# A minibinder against phage P2 GpU

The target was a phage P2 GpU protein from Planctomycetia, possibly a single domain of it.

Target sequence: MVTYDGNNIFGAAVQLQHVTHPSAQQLNAFFGVSGSQALYGGGRGRMFLIRGILLGRTVADLNAAEASIRGFADGQARVLVDPQGRAWPNVIFRGEYIPDGRGPLATAGGWAQPYRAVFHGLT

The starting minibinder, 70 residues long: SPPKRFALFEKQKDGTWIIYPYYAEGDKLTEDIFPGMILSKEAEEVVEKNKDENQKAFEQFIEDFKKANQ

Predicted starting complex, target first:
């Protein structure tokens, strides 16, 4: 199960893709950055691209689920666990949550809201 | 008025799901696809419990779209 800080904040359904950027060793040497740098893959940041679907009995339940996700945009680094169960430390959420603008979808059991989100690995 | 947007859920052999959002916009019906989705246990239970109802609701959604565009 995909989690952030041990919580399923992603709703009913989730898909995760991560993008690893080239090493930041050269950048680290220029700016003296330390502590948050990963070796060859994590120094310039790593993005975790989320496609998810929130499911709620009512539109109000969907709004509450969105608010829960946005509440994690508080600058704290947390652990993201991916679908394979791998733990990625030092992941931040900067509030990059983009609901599908066409509105919620009808489905059995209530309403579904597709969304995309971006999480950033510091290391 | 009839709904303009609907979601279908389809379970795959590997235990992941495909979710199909449908968008009725004027005379166009657009299908999107979310493959490889991992559902929570709670969501799986809701979707499985309501599978037949959801299929009937989807058929009604399609029928309504077709009637509106005759």
């Amino acid at each position: 199960m995909v989690t952030y800080d041990g919580n399923n904040i992603f709703g009913a359904a989730v898909q995760l893709q991560h993008v690893t950027h080239p090493s930041a060793q050269q950048l680290n040497a220029f700016f003296g950055v330390s502590g948050s740098q990963a070796l060859y893959g994590g120094g310039r940041g790593r993005m975790f691209l989320i496609r998810g679907i929130l499911l709620g009995r009512t539109v109000a339940d969907l709004n509450a689920a969105e608010a829960s996700i946005r509440g994690f945009a508080d600058g704290q680094a947390r652990v993201l666990v991916d679908p394979q169960g791998r733990a990625w430390p030092n992941v931040i959420f900067r509030g990059e949550y983009i609901p599908d603008g066409r509105g919620p979808l009808a489905t059995a059991g209530g309403w579904a809201q597709p969304y995309r989100a971006v999480f950033h690995g510091l290391t | 008025s009839p709904p303009k947007r609907f979601a279908l859920f389809e379970k795959q052999k590997d235990g992941t799901w495909i979710i199909y959002p449908y968008y009725a916009e004027g005379d166009k019906l657009t299908e999107d696809i979310f493959p490889g989705m991992i559902l929570s246990k709670e969501a799986e239970e809701v979707v499985e419990k309501n599978k037949d109802e959801n299929q009937k609701a989807f058929e009604q959604f399609i029928e309504d779209f077709k009637k509106a565009n005759q």

The site comprised three main stretches of the target: A12 to Q15, R51 to I53, and a loop from D100 to A108. The binder's first strand made backbone hydrogen bonds with that loop, its second lay against target I53 and L105, and its third paired with the backbone of target V14. Its helix touched target A12, T107 and A108. All structures and outcomes described here came from computation, not from measurement.

## F9->M + L39->Q

The mutant F9->M + L39->Q was predicted to weaken binding greatly. Binder F9, in the first strand, had rested on target T107, and binder L39, in the third, on target A13. The mutant could not be placed reliably. Losing an aromatic ring or making a nonpolar contact polar could each have mattered, and the starting design was retained.

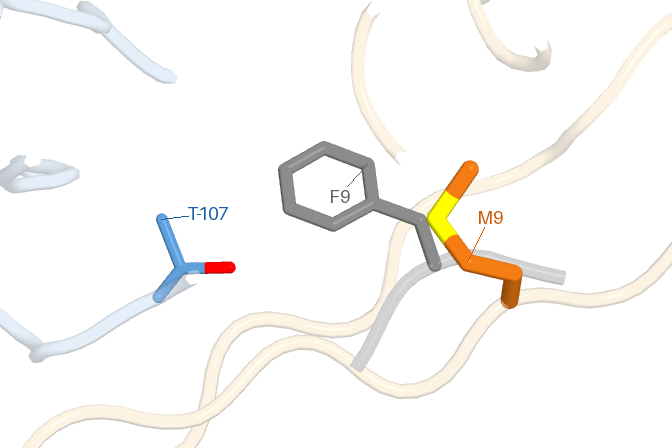
F9->M is overlaid on the earlier pose near target T107, with the old side chain gray, the new one orange and the target blue. In every panel, a dashed line is a polar contact in that particular model; the description keeps to bonds found in a majority of the models.

## I38->V

I38->V was expected to reduce affinity and was dropped. Valine preserved the third strand's backbone hydrogen bond to target V14 but lost isoleucine's contact with target P83. The extra carbon of isoleucine probably supplied the reach to that proline ring.

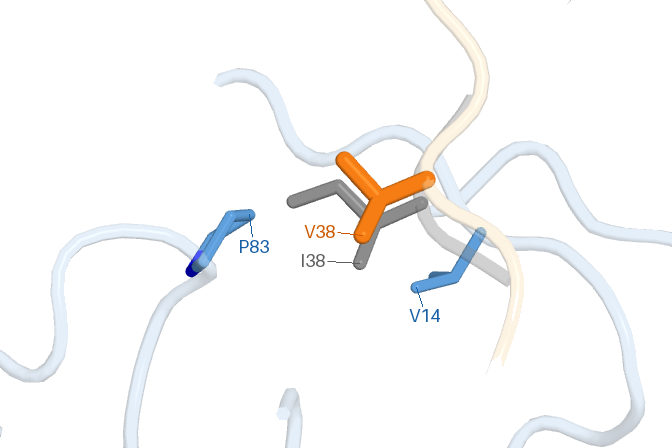
I38->V is shown with target V14 and P83.

## F9->M + N54->D

A large loss of affinity was predicted for F9->M + N54->D, and neither replacement was kept. Binder F9 had touched target T107, while N54, on the binder's helix, had hydrogen-bonded to T107 and the backbone of target A108. No dependable binding arrangement emerged. The recurrence of F9->M cast suspicion on it, although the new negative charge could also have contributed.

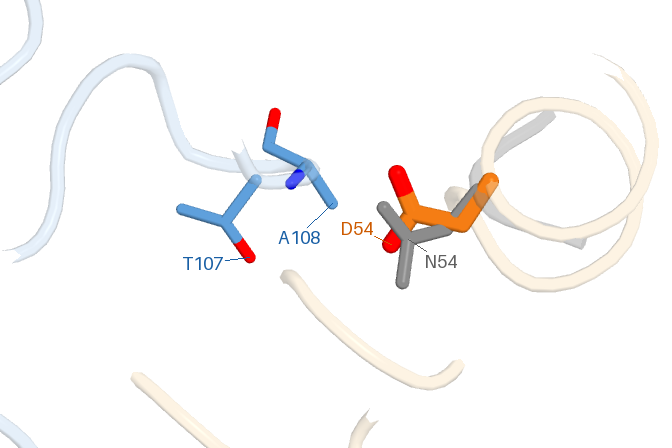
N54->D is shown with target T107 and A108.

## F34->V

F34->V was predicted to destabilize the complex and was set aside. The binder's third-strand phenylalanine had spanned target R51, I53 and P114, whereas valine reached only R51. Binder M37 picked up a contact with target I53, but this apparently did not make up for the shorter side chain.

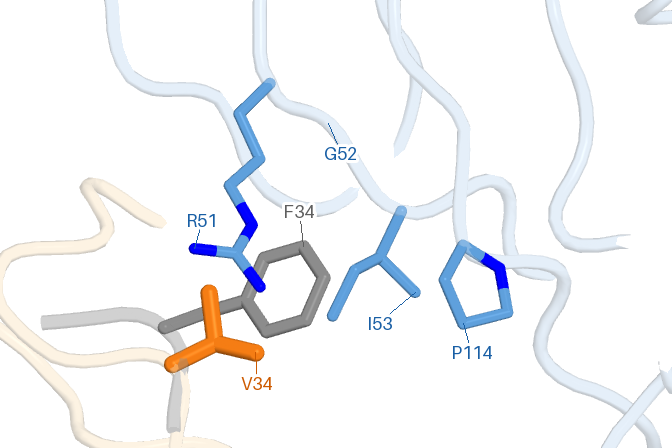
F34->V is shown with target R51, G52, I53 and P114.

## A7->I

A7->I left predicted affinity essentially unchanged, so alanine stayed. In the binder's first strand, isoleucine kept the contacts with target L105 and A106 and added packing against target I53, T107 and A112. However, a backbone hydrogen bond to T107 disappeared, as did contacts from binder R5 to target G103 and binder N50 to target A108. Gains and losses may have cancelled.

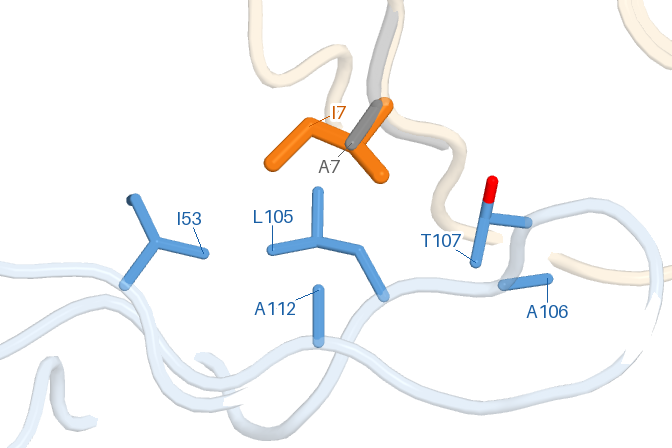
A7->I is shown with target I53, L105, A106, T107 and A112.

## D32->Y + M37->D

Together, D32->Y + M37->D were expected to reduce affinity sharply, and both were discarded. In the binder's third strand, D32 had only grazed target R102, but M37 had lain across target A13, V14, Q15 and G52. The mutant's position was uncertain. Burying a short, charged aspartate in place of methionine was a plausible cost, though it was not tested alone.

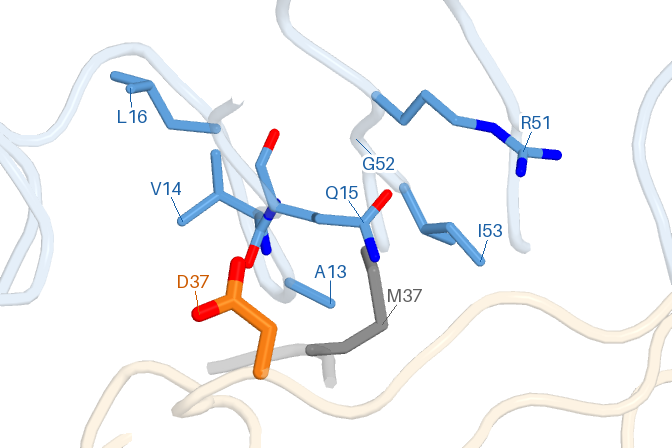
M37->D is overlaid on the earlier pose near target A13 to L16 and R51 to I53.

## F9->K

F9->K was predicted to destabilize the complex severely and was rejected. Binder F9 had leaned on target T107, and with lysine there was no reliable model of the interface. This single replacement showed that the position was sensitive in its own right. The ring may have supported the binder's fold as well as the contact, something a flexible, charged chain would do poorly.

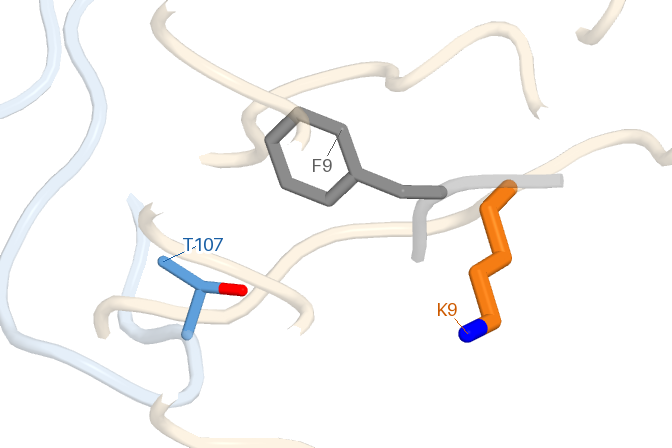
F9->K is overlaid on the earlier pose near target T107.

## N54->Q

N54->Q was predicted to strengthen binding, and this mutant became the best design so far. The longer amide on the binder's helix still touched target A108 but gave up the hydrogen bonds to target T107 and A108. Binder N50 also lost contact with A108. These changes did not explain the gain.

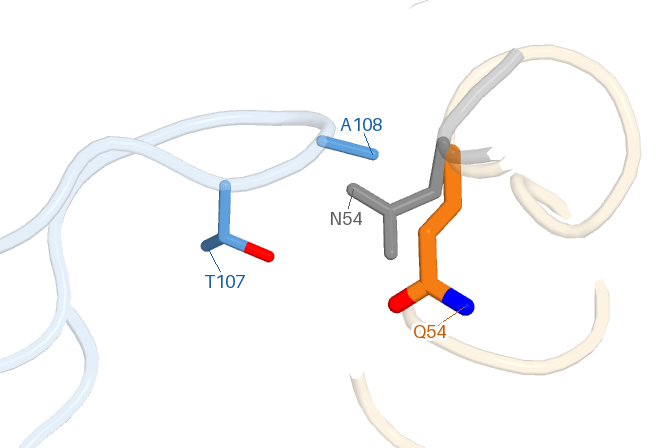
N54->Q is shown with target T107 and A108.

## S40->R + E53->Y

Added to the design carrying Q54, S40->R + E53->Y was expected to weaken binding markedly and was not retained. Binder S40, in the loop before the helix, had paired its backbone with target A12, and binder E53 had touched target A108. No convincing placement was found. Either larger side chain might have crowded a close approach to these small alanines.

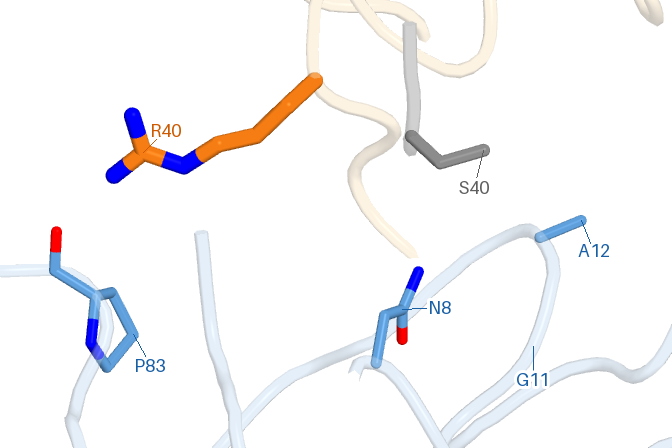
S40->R is overlaid on the earlier pose near target N8, G11, A12 and P83.

## L39->F

Weaker binding was predicted for L39->F, so leucine remained. Both side chains met target A13 from the binder's third strand, and the larger ring found no additional partner. Elsewhere, a salt bridge between binder D32 and target R102, present in the best design so far, was lost. The added bulk may have shifted the strand.

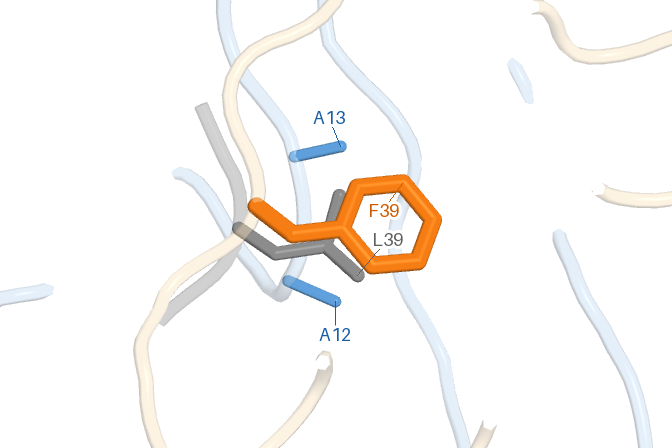
L39->F is shown with target A12 and A13.

## P21->L + D32->E

The pair P21->L + D32->E was expected to enhance affinity and was carried forward with Q54. In the binder's second strand, leucine kept proline's contact with target L105 and extended to target P114. Binder E32 maintained the salt bridge to target R102, despite approaching the like charge of target D100.

Meanwhile, binder F34 lost target I53 and P114, and binder M37 lost target G52. Leucine's nonpolar reach, its better fit to a strand or glutamate's extra length could have outweighed these losses, but the two replacements were not separated.

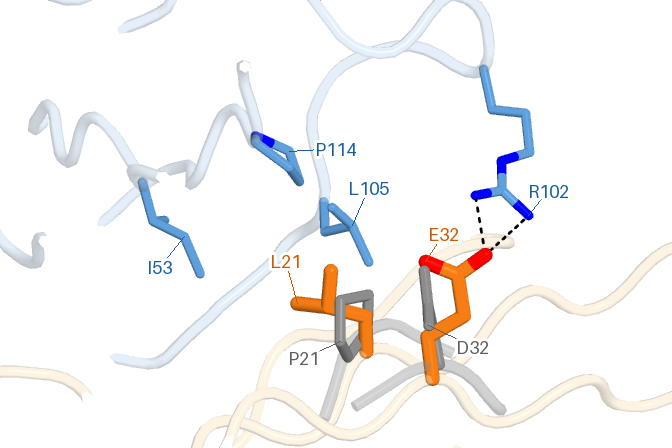
P21->L + D32->E is shown with target I53, R102, L105 and P114.

## A43->Y

A43->Y was predicted to reduce affinity greatly and was dropped. On the binder's helix, tyrosine retained alanine's contact with target A12 and added packing and a hydrogen bond at target L55. Yet binder I38 lost its backbone bond to target V14 and its contact with target P83, and binder L39 left target A13. The ring seemed to have pried the third strand away, at a cost its new contacts could not repay.

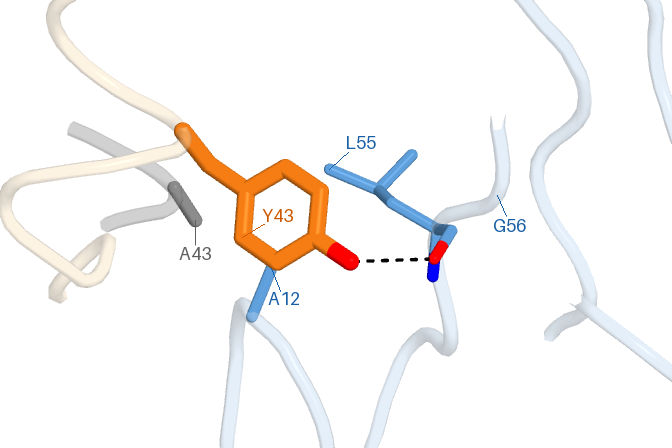
A43->Y is shown with target A12, L55 and G56.

## I19->E + M37->R

With I19->E + M37->R, the complex was predicted to be strongly destabilized, and neither was adopted. Binder I19, in the second strand, had touched target I53, while binder M37 had covered target A13 to Q15. The new contacts could not be established. Both replacements put charge where nonpolar side chains had packed, which probably made shedding water costly, though neither could be singled out.

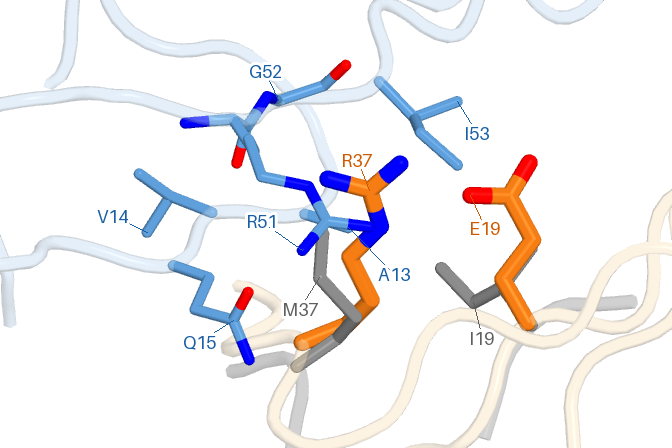
I19->E + M37->R is overlaid on the earlier pose near target A13 to Q15 and R51 to I53.

## I19->F + Y22->V

I19->F + Y22->V was expected to weaken binding substantially, leaving the best design so far unchanged. In the binder's second strand, I19 had met target I53 and Y22 had merely brushed target L105. The mutant had no well-defined placement. Phenylalanine might have fitted poorly, or removing tyrosine might have disturbed the binder's own packing.

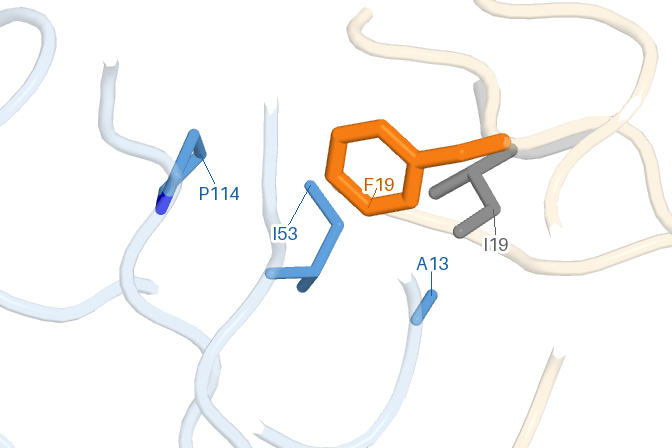
I19->F is shown with target A13, I53 and P114.

## F34->L + A57->L

F34->L + A57->L was predicted to stabilize the complex, and both joined the best design so far. Binder F34 had by then touched only target R51, whereas leucine also reached target I53. On the helix, binder L57 met target A108, where alanine had made no lasting contact. Binder E32 also gained a salt bridge to target R51. Better nonpolar fit and charge pairing were plausible causes, with neither replacement's share known.

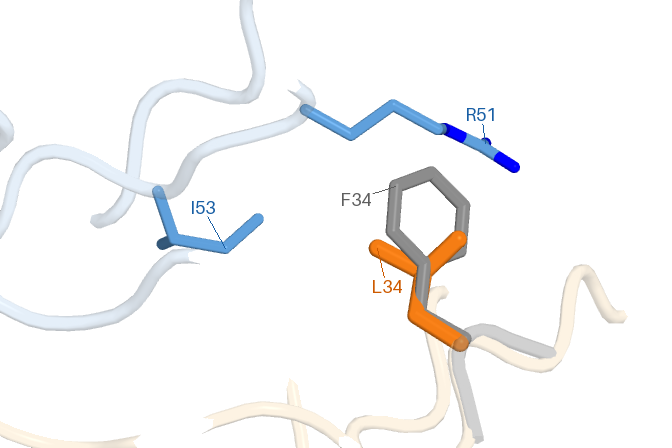
F34->L is shown with target R51 and I53.

## E59->K

E59->K made no appreciable difference to predicted binding and was not kept. Neither residue at this position in the binder's helix made a persistent contact with the target, which probably explained why charge reversal was tolerated.

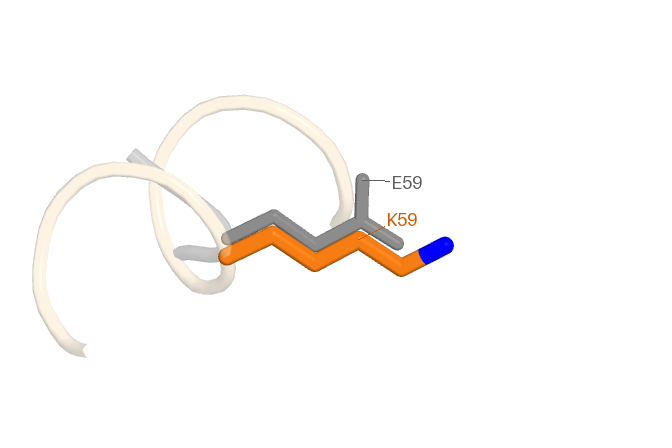
E59->K is shown with no target residue near enough to draw.

## The final design

The best design overall carried P21->L + D32->E + F34->L + N54->Q + A57->L. It was predicted to bind far more strongly than the starting design, and its interface was modelled with confidence.

Final sequence: SPPKRFALFEKQKDGTWIIYLYYAEGDKLTEEILPGMILSKEAEEVVEKNKDEQQKLFEQFIEDFKKANQ

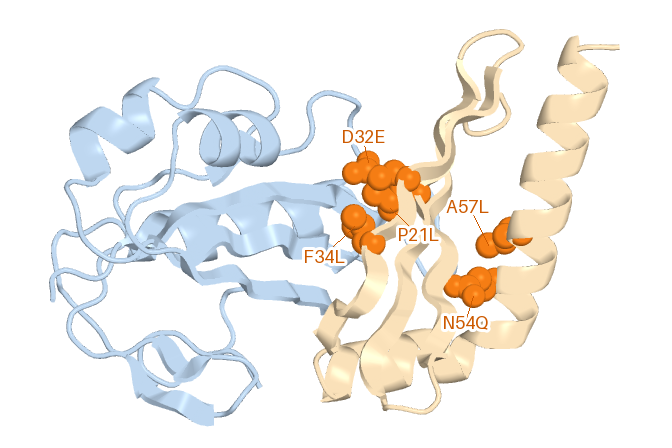
The final complex is shown with the target pale blue, the binder pale orange and the replaced side chains as orange spheres.

## What this target wanted from a binder

The predictions favored backbone pairing at two places: binder R5 and A7 with the target loop around A106, and binder I38 and S40 with target V14 and A12. Around these anchors they favored nonpolar side chains of suitable size, with binder F9 on target T107, M37 across target A13 to Q15, I38 on target P83 and L39 on target A13. A small residue suited binder position 43, beside target A12.

As parts of paired replacements, the predictions also favored leucines at binder positions 21, 34 and 57, facing target L105 and P114, R51 and I53, and A108 respectively, and glutamate at binder position 32, bridging target R51 and R102. Glutamine was preferred at binder position 54, without an evident reason in the contacts.

The replacements to avoid were lysine at binder position 9, shortening to valine at 34 or 38, and aromatic bulk at 39 or 43. Charge at 19 or 37 was also suspect, though seen only in double mutants. The predictions favored keeping the paired strands seated over adding contacts that displaced them.